# A nanobody against the helical face of an NTF2 family protein

A glutamate stands beside a cluster of leucines on one helix of the target, a nuclear transport factor 2 (NTF2) family protein from an unclassified Actinomadura. This mix of charge and hydrocarbon, together with a neighbouring strand, is the site for a nanobody (VHH). All structures and outcomes described here are computed predictions, not laboratory measurements.

Target sequence: MTSPVLTDQNRLLVLEAVSRFGASDIAGFTELLGEDFVSHNPRVAHDPATQSGRQAFADFLSGPGSAHLRDATVAAKHVLADDALVAVHTHVATPQGDLATVDLFRLDAGKIVEHWDVVQPVPEQVLHPHGMF

Starting nanobody: QVQLQESGGGLVQPGGSLRLSCIASGRSLSSLAFGWFRQVPGKERTFVSGILGRGGFTYYVNSVKGRFTISRDRAKNTVYLQMNSLKPEDTAVYYCAALDFRPYETYWGQGTQVTVSS

Numbering runs sequentially along each chain, without an antibody scheme. In the starting model, the nanobody's CDR2 loop meets that glutamate, target Glu16, and reaches the strand around target Ala76. CDR3 lies along target Gln9, Leu12 and Leu13, with framework residues alongside. Each variant makes one swap in the incumbent, the best design so far, and is judged against it.

## CDR3 along the helix

The first variant, Tyr104Gly, is inferior by the score. Binder Tyr104 rests against target Gln9, Leu13 and Gly110, and hydrogen-bonds to Asn10 and to the backbone of Gln9 and Asn10. Glycine has no side chain to do this work, and the model cannot place the variant reliably. Lost packing or a looser loop could be responsible.

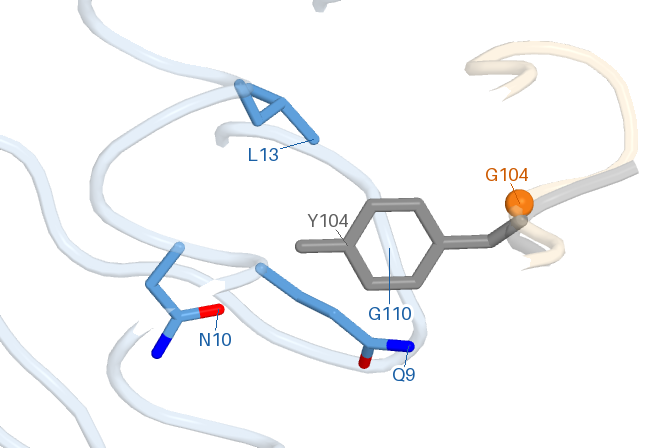
Tyr104Gly, with the old side chain in gray, the new residue in orange, and target Gln9, Asn10, Leu13 and Gly110 in blue. Each close-up shows one of several predicted models, with close polar atoms joined by dashes; the text follows the consensus of the predictions, so the two can differ.

Phe101Gly, in the same loop, is also inferior to the starting design. The binder's phenyl ring lies against target Leu12, Leu13, Glu16 and Leu32, a largely nonpolar patch. With glycine, no dependable binding geometry emerges, which suggests that some of this patch needs covering.

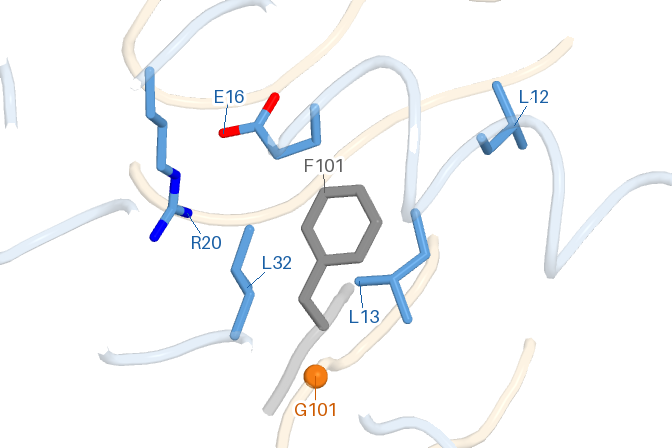
Phe101Gly beside target Leu12, Leu13, Glu16, Arg20 and Leu32.

Tyr104Leu is superior by the score and becomes the incumbent. Leucine gives up the tyrosine's hydrogen bonds but still touches target Gly110. Elsewhere, binder Arg45 gains a salt bridge to target Asp8, and binder Phe47 and Tyr59 gain packing on target Leu15 and Ala76, respectively. Binder Arg102 also ceases to sit near the like charge of target Lys111, although CDR3 loses some packing on target Gln9 and Leu12. Taken with the glycine result, this suggests that position 104 benefits from nonpolar bulk and can do without the hydrogen bonds.

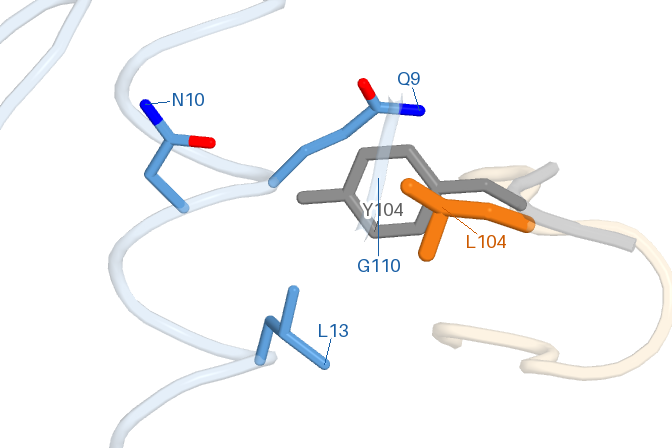
Tyr104Leu with target Gln9, Asn10, Leu13 and Gly110.

Glu105Ser comes out level with the new incumbent and is not kept. Either side chain only grazes target Gln9. The salt bridges from binder Arg45 to target Asp8 and from binder Arg102 to target Glu31 disappear, as does the contact of binder Trp108 with target Asp8. A modelled contact can evidently vanish without a net penalty.

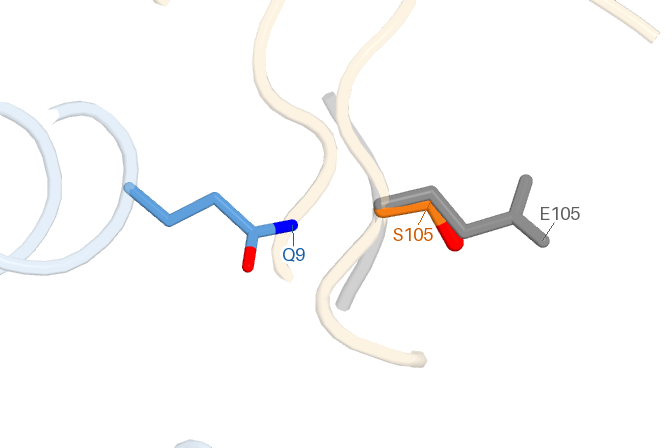
Glu105Ser next to target Gln9.

## The strand and the near end of the helix

In CDR2, Tyr59Met is far inferior by the score. The incumbent's Tyr59 spans helix and strand, touching target Leu15, Ala76, Lys77, His78 and Val79 and forming a hydrogen bond to the Val79 backbone. Methionine is hydrophobic but has neither the flat ring nor the hydroxyl, and the variant's placement is uncertain. Hydrophobicity alone seems insufficient here.

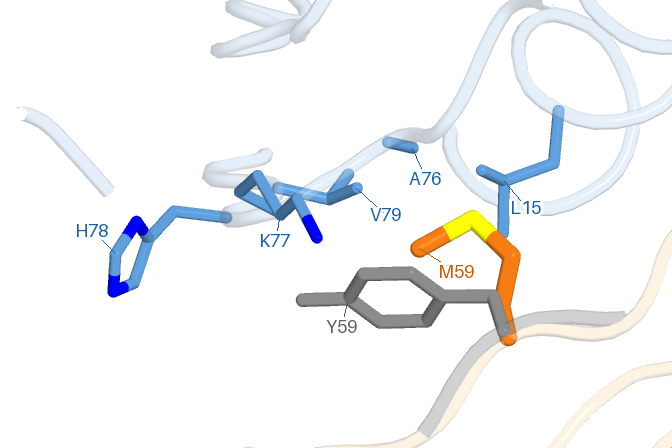
Tyr59Met, laid onto the earlier design's pose, with target Leu15 and Ala76 through Val79.

The CDR3 swap Thr106Val proves inferior. Binder Thr106 both touches target Gln9 and hydrogen-bonds to it; valine, of nearly the same shape, keeps only the packing. Binder Phe101 regains contact with target Leu12, while the salt bridges to target Asp8 and Glu31 are lost. Since Glu105Ser sheds those same bridges harmlessly, the missing hydroxyl is the likelier cause.

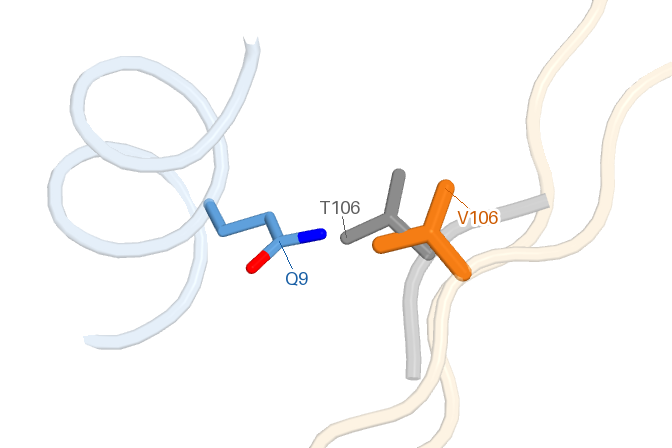
Thr106Val beside target Gln9.

With Tyr59Arg, the design is far inferior to the incumbent. Arginine can donate hydrogen bonds, but it brings a flexible, positive side chain to where tyrosine lies against target Leu15, Lys77 and Val79. The model finds no trustworthy arrangement for the complex. Loss of the ring's fit is a plausible reason, perhaps compounded by placing a charge near the target lysine.

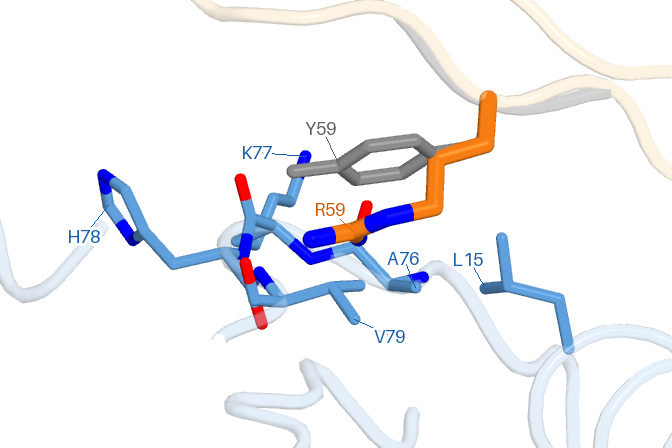
Tyr59Arg, superposed on the earlier design's pose, with target Leu15, Ala76, Lys77, His78 and Val79.

By the score, Phe57Ser is inferior. Binder Phe57, also in CDR2, covers target Val18 and Ser19 on the helix and Ala75 and Ala76 opposite them, whereas serine scarcely reaches Ser19. CDR3 picks up some packing, but framework contacts with target Asp8, Leu12 and Leu15 are lost. A small polar side chain probably leaves the space between helix and strand underfilled.

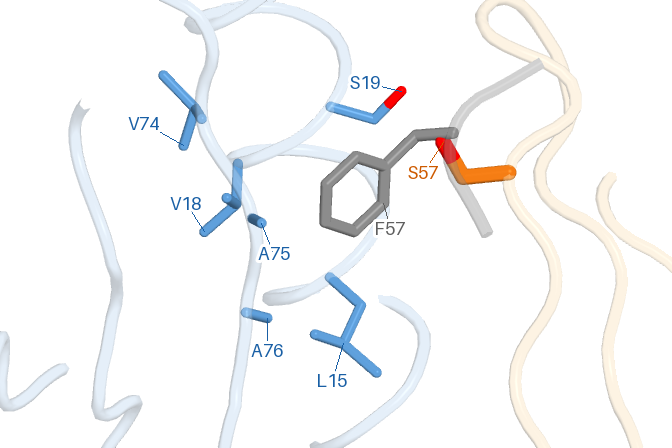
Phe57Ser among target Leu15, Val18, Ser19 and Val74 through Ala76.

## The leucine patch and its glutamate

Leu99Tyr gives a far inferior variant. Binder Leu99, in CDR3, nestles against target Leu12 and Leu13, a natural match of aliphatic surfaces. The longer, more rigid tyrosine may not fit that space, though the predicted complex is too uncertain to establish a particular clash.

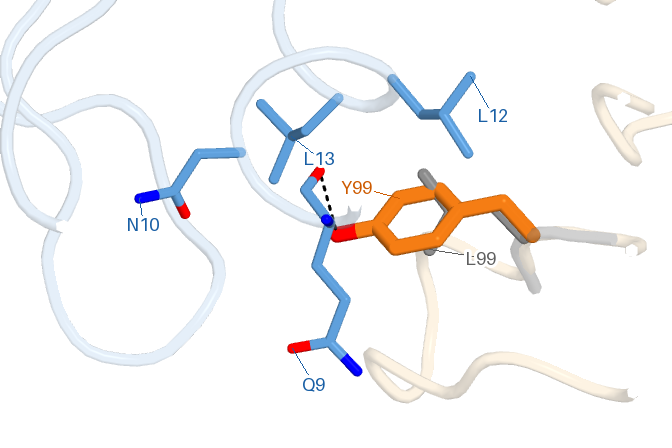
Leu99Tyr with target Gln9, Asn10, Leu12 and Leu13.

Phe101Leu is far superior by the score, making Phe101Leu/Tyr104Leu the incumbent. Where the phenylalanine touches target Leu13, Glu16 and Leu32, leucine retains only Leu32, and binder Leu52 also loses contact with target Ser19. These contacts do not explain the gain. Because glycine is inferior at this position, one possible reading is that it needs a nonpolar side chain but accommodates a branched one more easily than a ring.

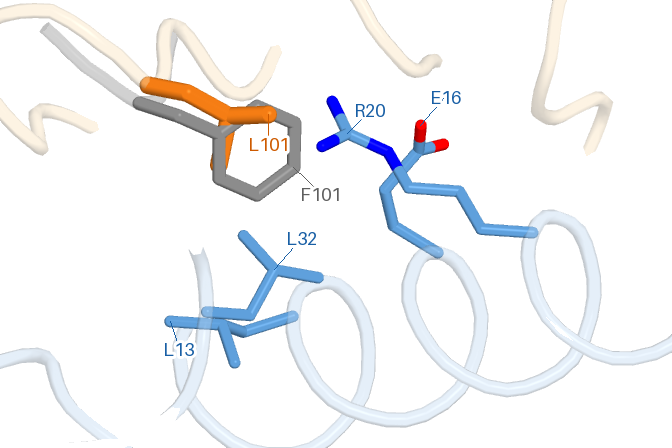
Phe101Leu beside target Leu13, Glu16, Arg20 and Leu32.

Ala33Tyr, in CDR1, is far inferior to this incumbent. The binder's alanine just brushes target Glu16, while tyrosine presses against it and hydrogen-bonds to both Glu16 and Arg20. At the same time, binder Leu101 loses its contact with target Leu32. The added bulk may disturb the neighbouring packing, and hydrogen bonds to surface charges often yield little because they replace bonds to water.

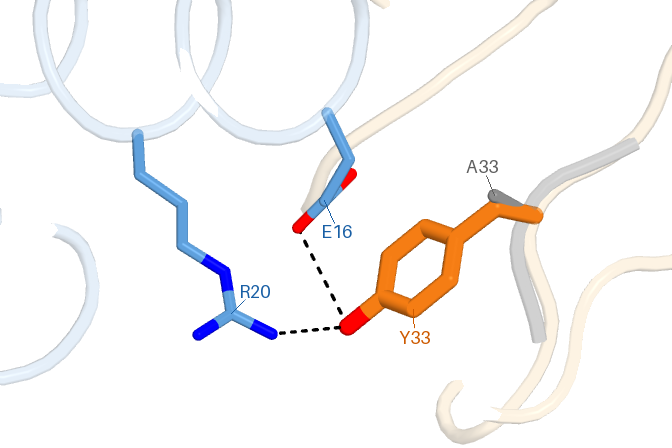
Ala33Tyr facing target Glu16 and Arg20.

## CDR2 and neighbouring CDR1

The score marks Tyr59Leu as far inferior. Leucine still meets target Leu15 and Ala76, but the contacts along Lys77, His78 and Val79 are gone, together with the backbone hydrogen bond. The same exchange helps at binder position 104; here, the tyrosine's reach along the strand appears to matter.

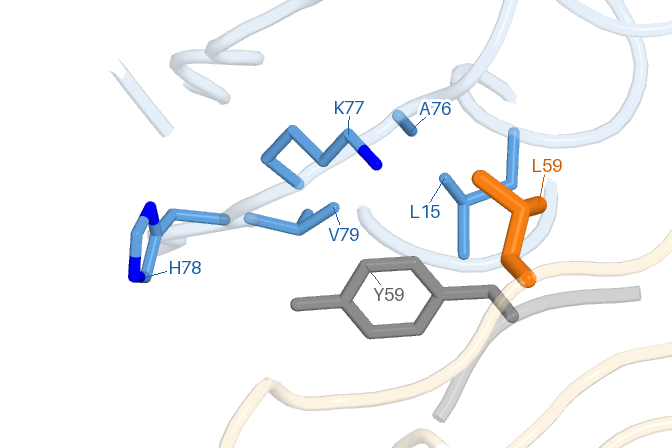
Tyr59Leu against target Leu15 and Ala76 through Val79.

Phe57Asn is likewise far inferior. In the current incumbent, the binder's ring rests on target Val18 and Ser19. Asparagine offers a small planar amide in its place, and the model no longer settles on a convincing complex. As with serine, the likely problem is the loss of a broad nonpolar face.

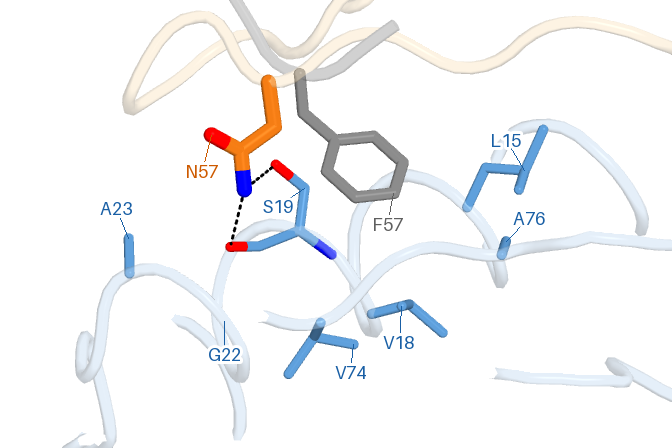
Phe57Asn with nearby target residues, including Leu15, Val18, Ser19, Val74 and Ala76.

Phe34Met is about equal by the score, so the incumbent stands. Binder Phe34, in CDR1, has only a glancing contact with target Leu12, and methionine makes no consistent contact with the target. A position so little engaged may simply tolerate either hydrophobic residue.

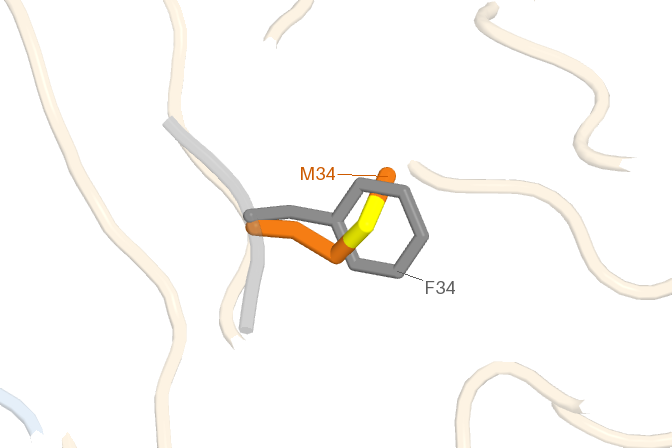
Phe34Met, with no target residue close enough to be drawn.

The Phe57Arg variant is far inferior to the incumbent. Arginine is large, but it brings a charge to where the phenyl ring covers target Val18 and Ser19, and the nanobody's position becomes unreliable. Together with serine and asparagine, it suggests that this spot favors nonpolar or aromatic surface, and that size alone is no substitute.

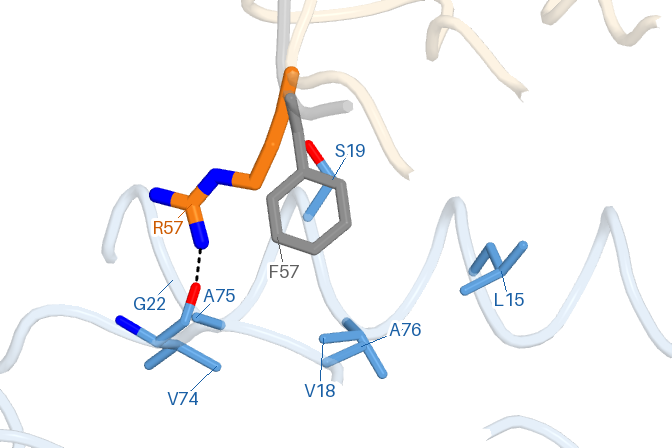
Phe57Arg near target Leu15, Val18, Ser19, Gly22 and Val74 through Ala76.

Tyr59Gln is far inferior by the score. Glutamine hydrogen-bonds to the backbone of target Val74 and Ala76 instead of Val79, the tyrosine's packing is lost, and the nanobody shifts on the target. Binder Asn62 trades its hydrogen bond to target His78 for a backbone pairing with Lys77. Binder Arg54 gains a salt bridge to target Asp25 and binder Leu52 reaches target Ser19, while binder Phe47 leaves target Arg11. The new contacts apparently cannot replace the tyrosine's fit, although no variant separates the contribution of its ring from that of its hydroxyl.

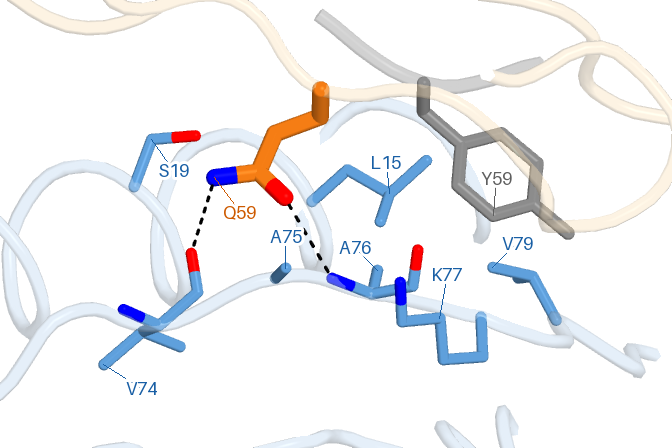
Tyr59Gln with target Leu15, Ser19, Val74 through Lys77, and Val79.

## The acidic rim and the middle of the helix

Arg102Ile, in CDR3, turns out far inferior. Binder Arg102 forms a salt bridge with target Glu31, whereas isoleucine finds no lasting partner. New contacts from binder Arg54 to target Asp25 and from binder Phe57 to target Ala76 do not compensate. The lost charge pair may contribute, but Glu105Ser loses it without penalty in an earlier incumbent. An exposed, β-branched hydrophobic residue may therefore also suit this loop poorly.

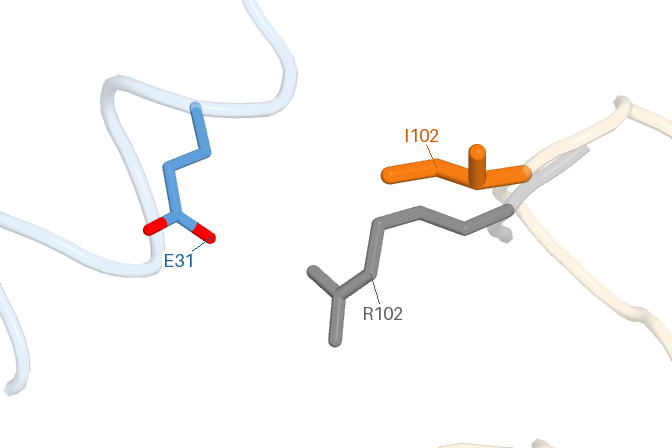
Arg102Ile beside target Glu31.

Leu52Phe, in CDR2, is superior by the score and is carried forward. The binder's leucine touches target Leu15 and Glu16; phenylalanine keeps those contacts and extends to Leu12. The larger ring probably covers the helix's leucine cluster more completely, while the adjacent binder Gly53 retains its backbone hydrogen bond to target Glu16.

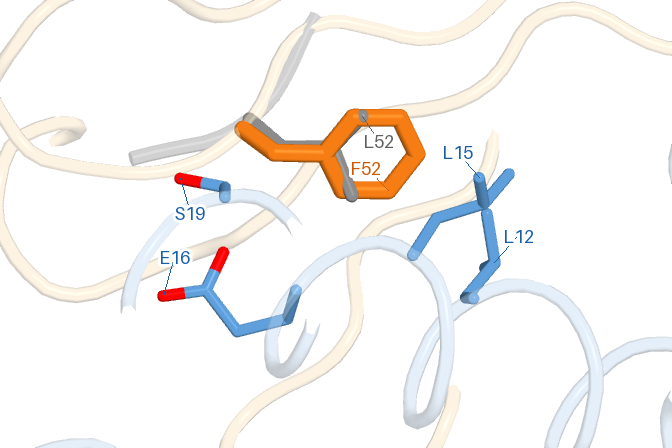
Leu52Phe against target Leu12, Leu15, Glu16 and Ser19.

## The interface as a whole

The best design overall is Leu52Phe/Phe101Leu/Tyr104Leu. It is far superior to the starting nanobody by the score, and its interface is predicted with confidence.

Final nanobody: QVQLQESGGGLVQPGGSLRLSCIASGRSLSSLAFGWFRQVPGKERTFVSGIFGRGGFTYYVNSVKGRFTISRDRAKNTVYLQMNSLKPEDTAVYYCAALDLRPLETYWGQGTQVTVSS

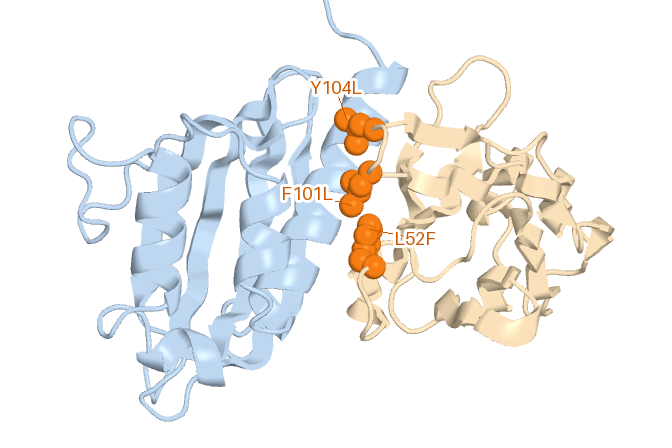
The final complex, with the target in pale blue, the binder in pale orange, and the side chains changed by Leu52Phe/Phe101Leu/Tyr104Leu as orange spheres.

The predictions favor an aromatic CDR2 against this target. Binder Phe52 covers target Leu12 and Leu15, binder Phe57 lies between helix and strand, and binder Tyr59 follows the strand to the backbone of target Val79. Position 59 is especially demanding, since methionine, arginine, leucine and glutamine are all far inferior there.

In CDR3, the predictions favor medium-sized aliphatic side chains, with leucine at binder position 99 against target Leu12 and Leu13, at 101 against target Leu32, and at 104 against target Gln9 and Gly110. They also favor keeping the polar residues around this packing: binder Thr106, whose hydroxyl meets target Gln9, and binder Arg102, opposite target Glu31. Binder positions 34 and 105 each tolerate the one swap tried.

For predicted binding, the changes to avoid in the nanobody are glycine at 101 or 104, tyrosine at 33 or 99, polar or charged residues at 57, loss of the tyrosine at 59, and nonpolar replacements at 102 or 106.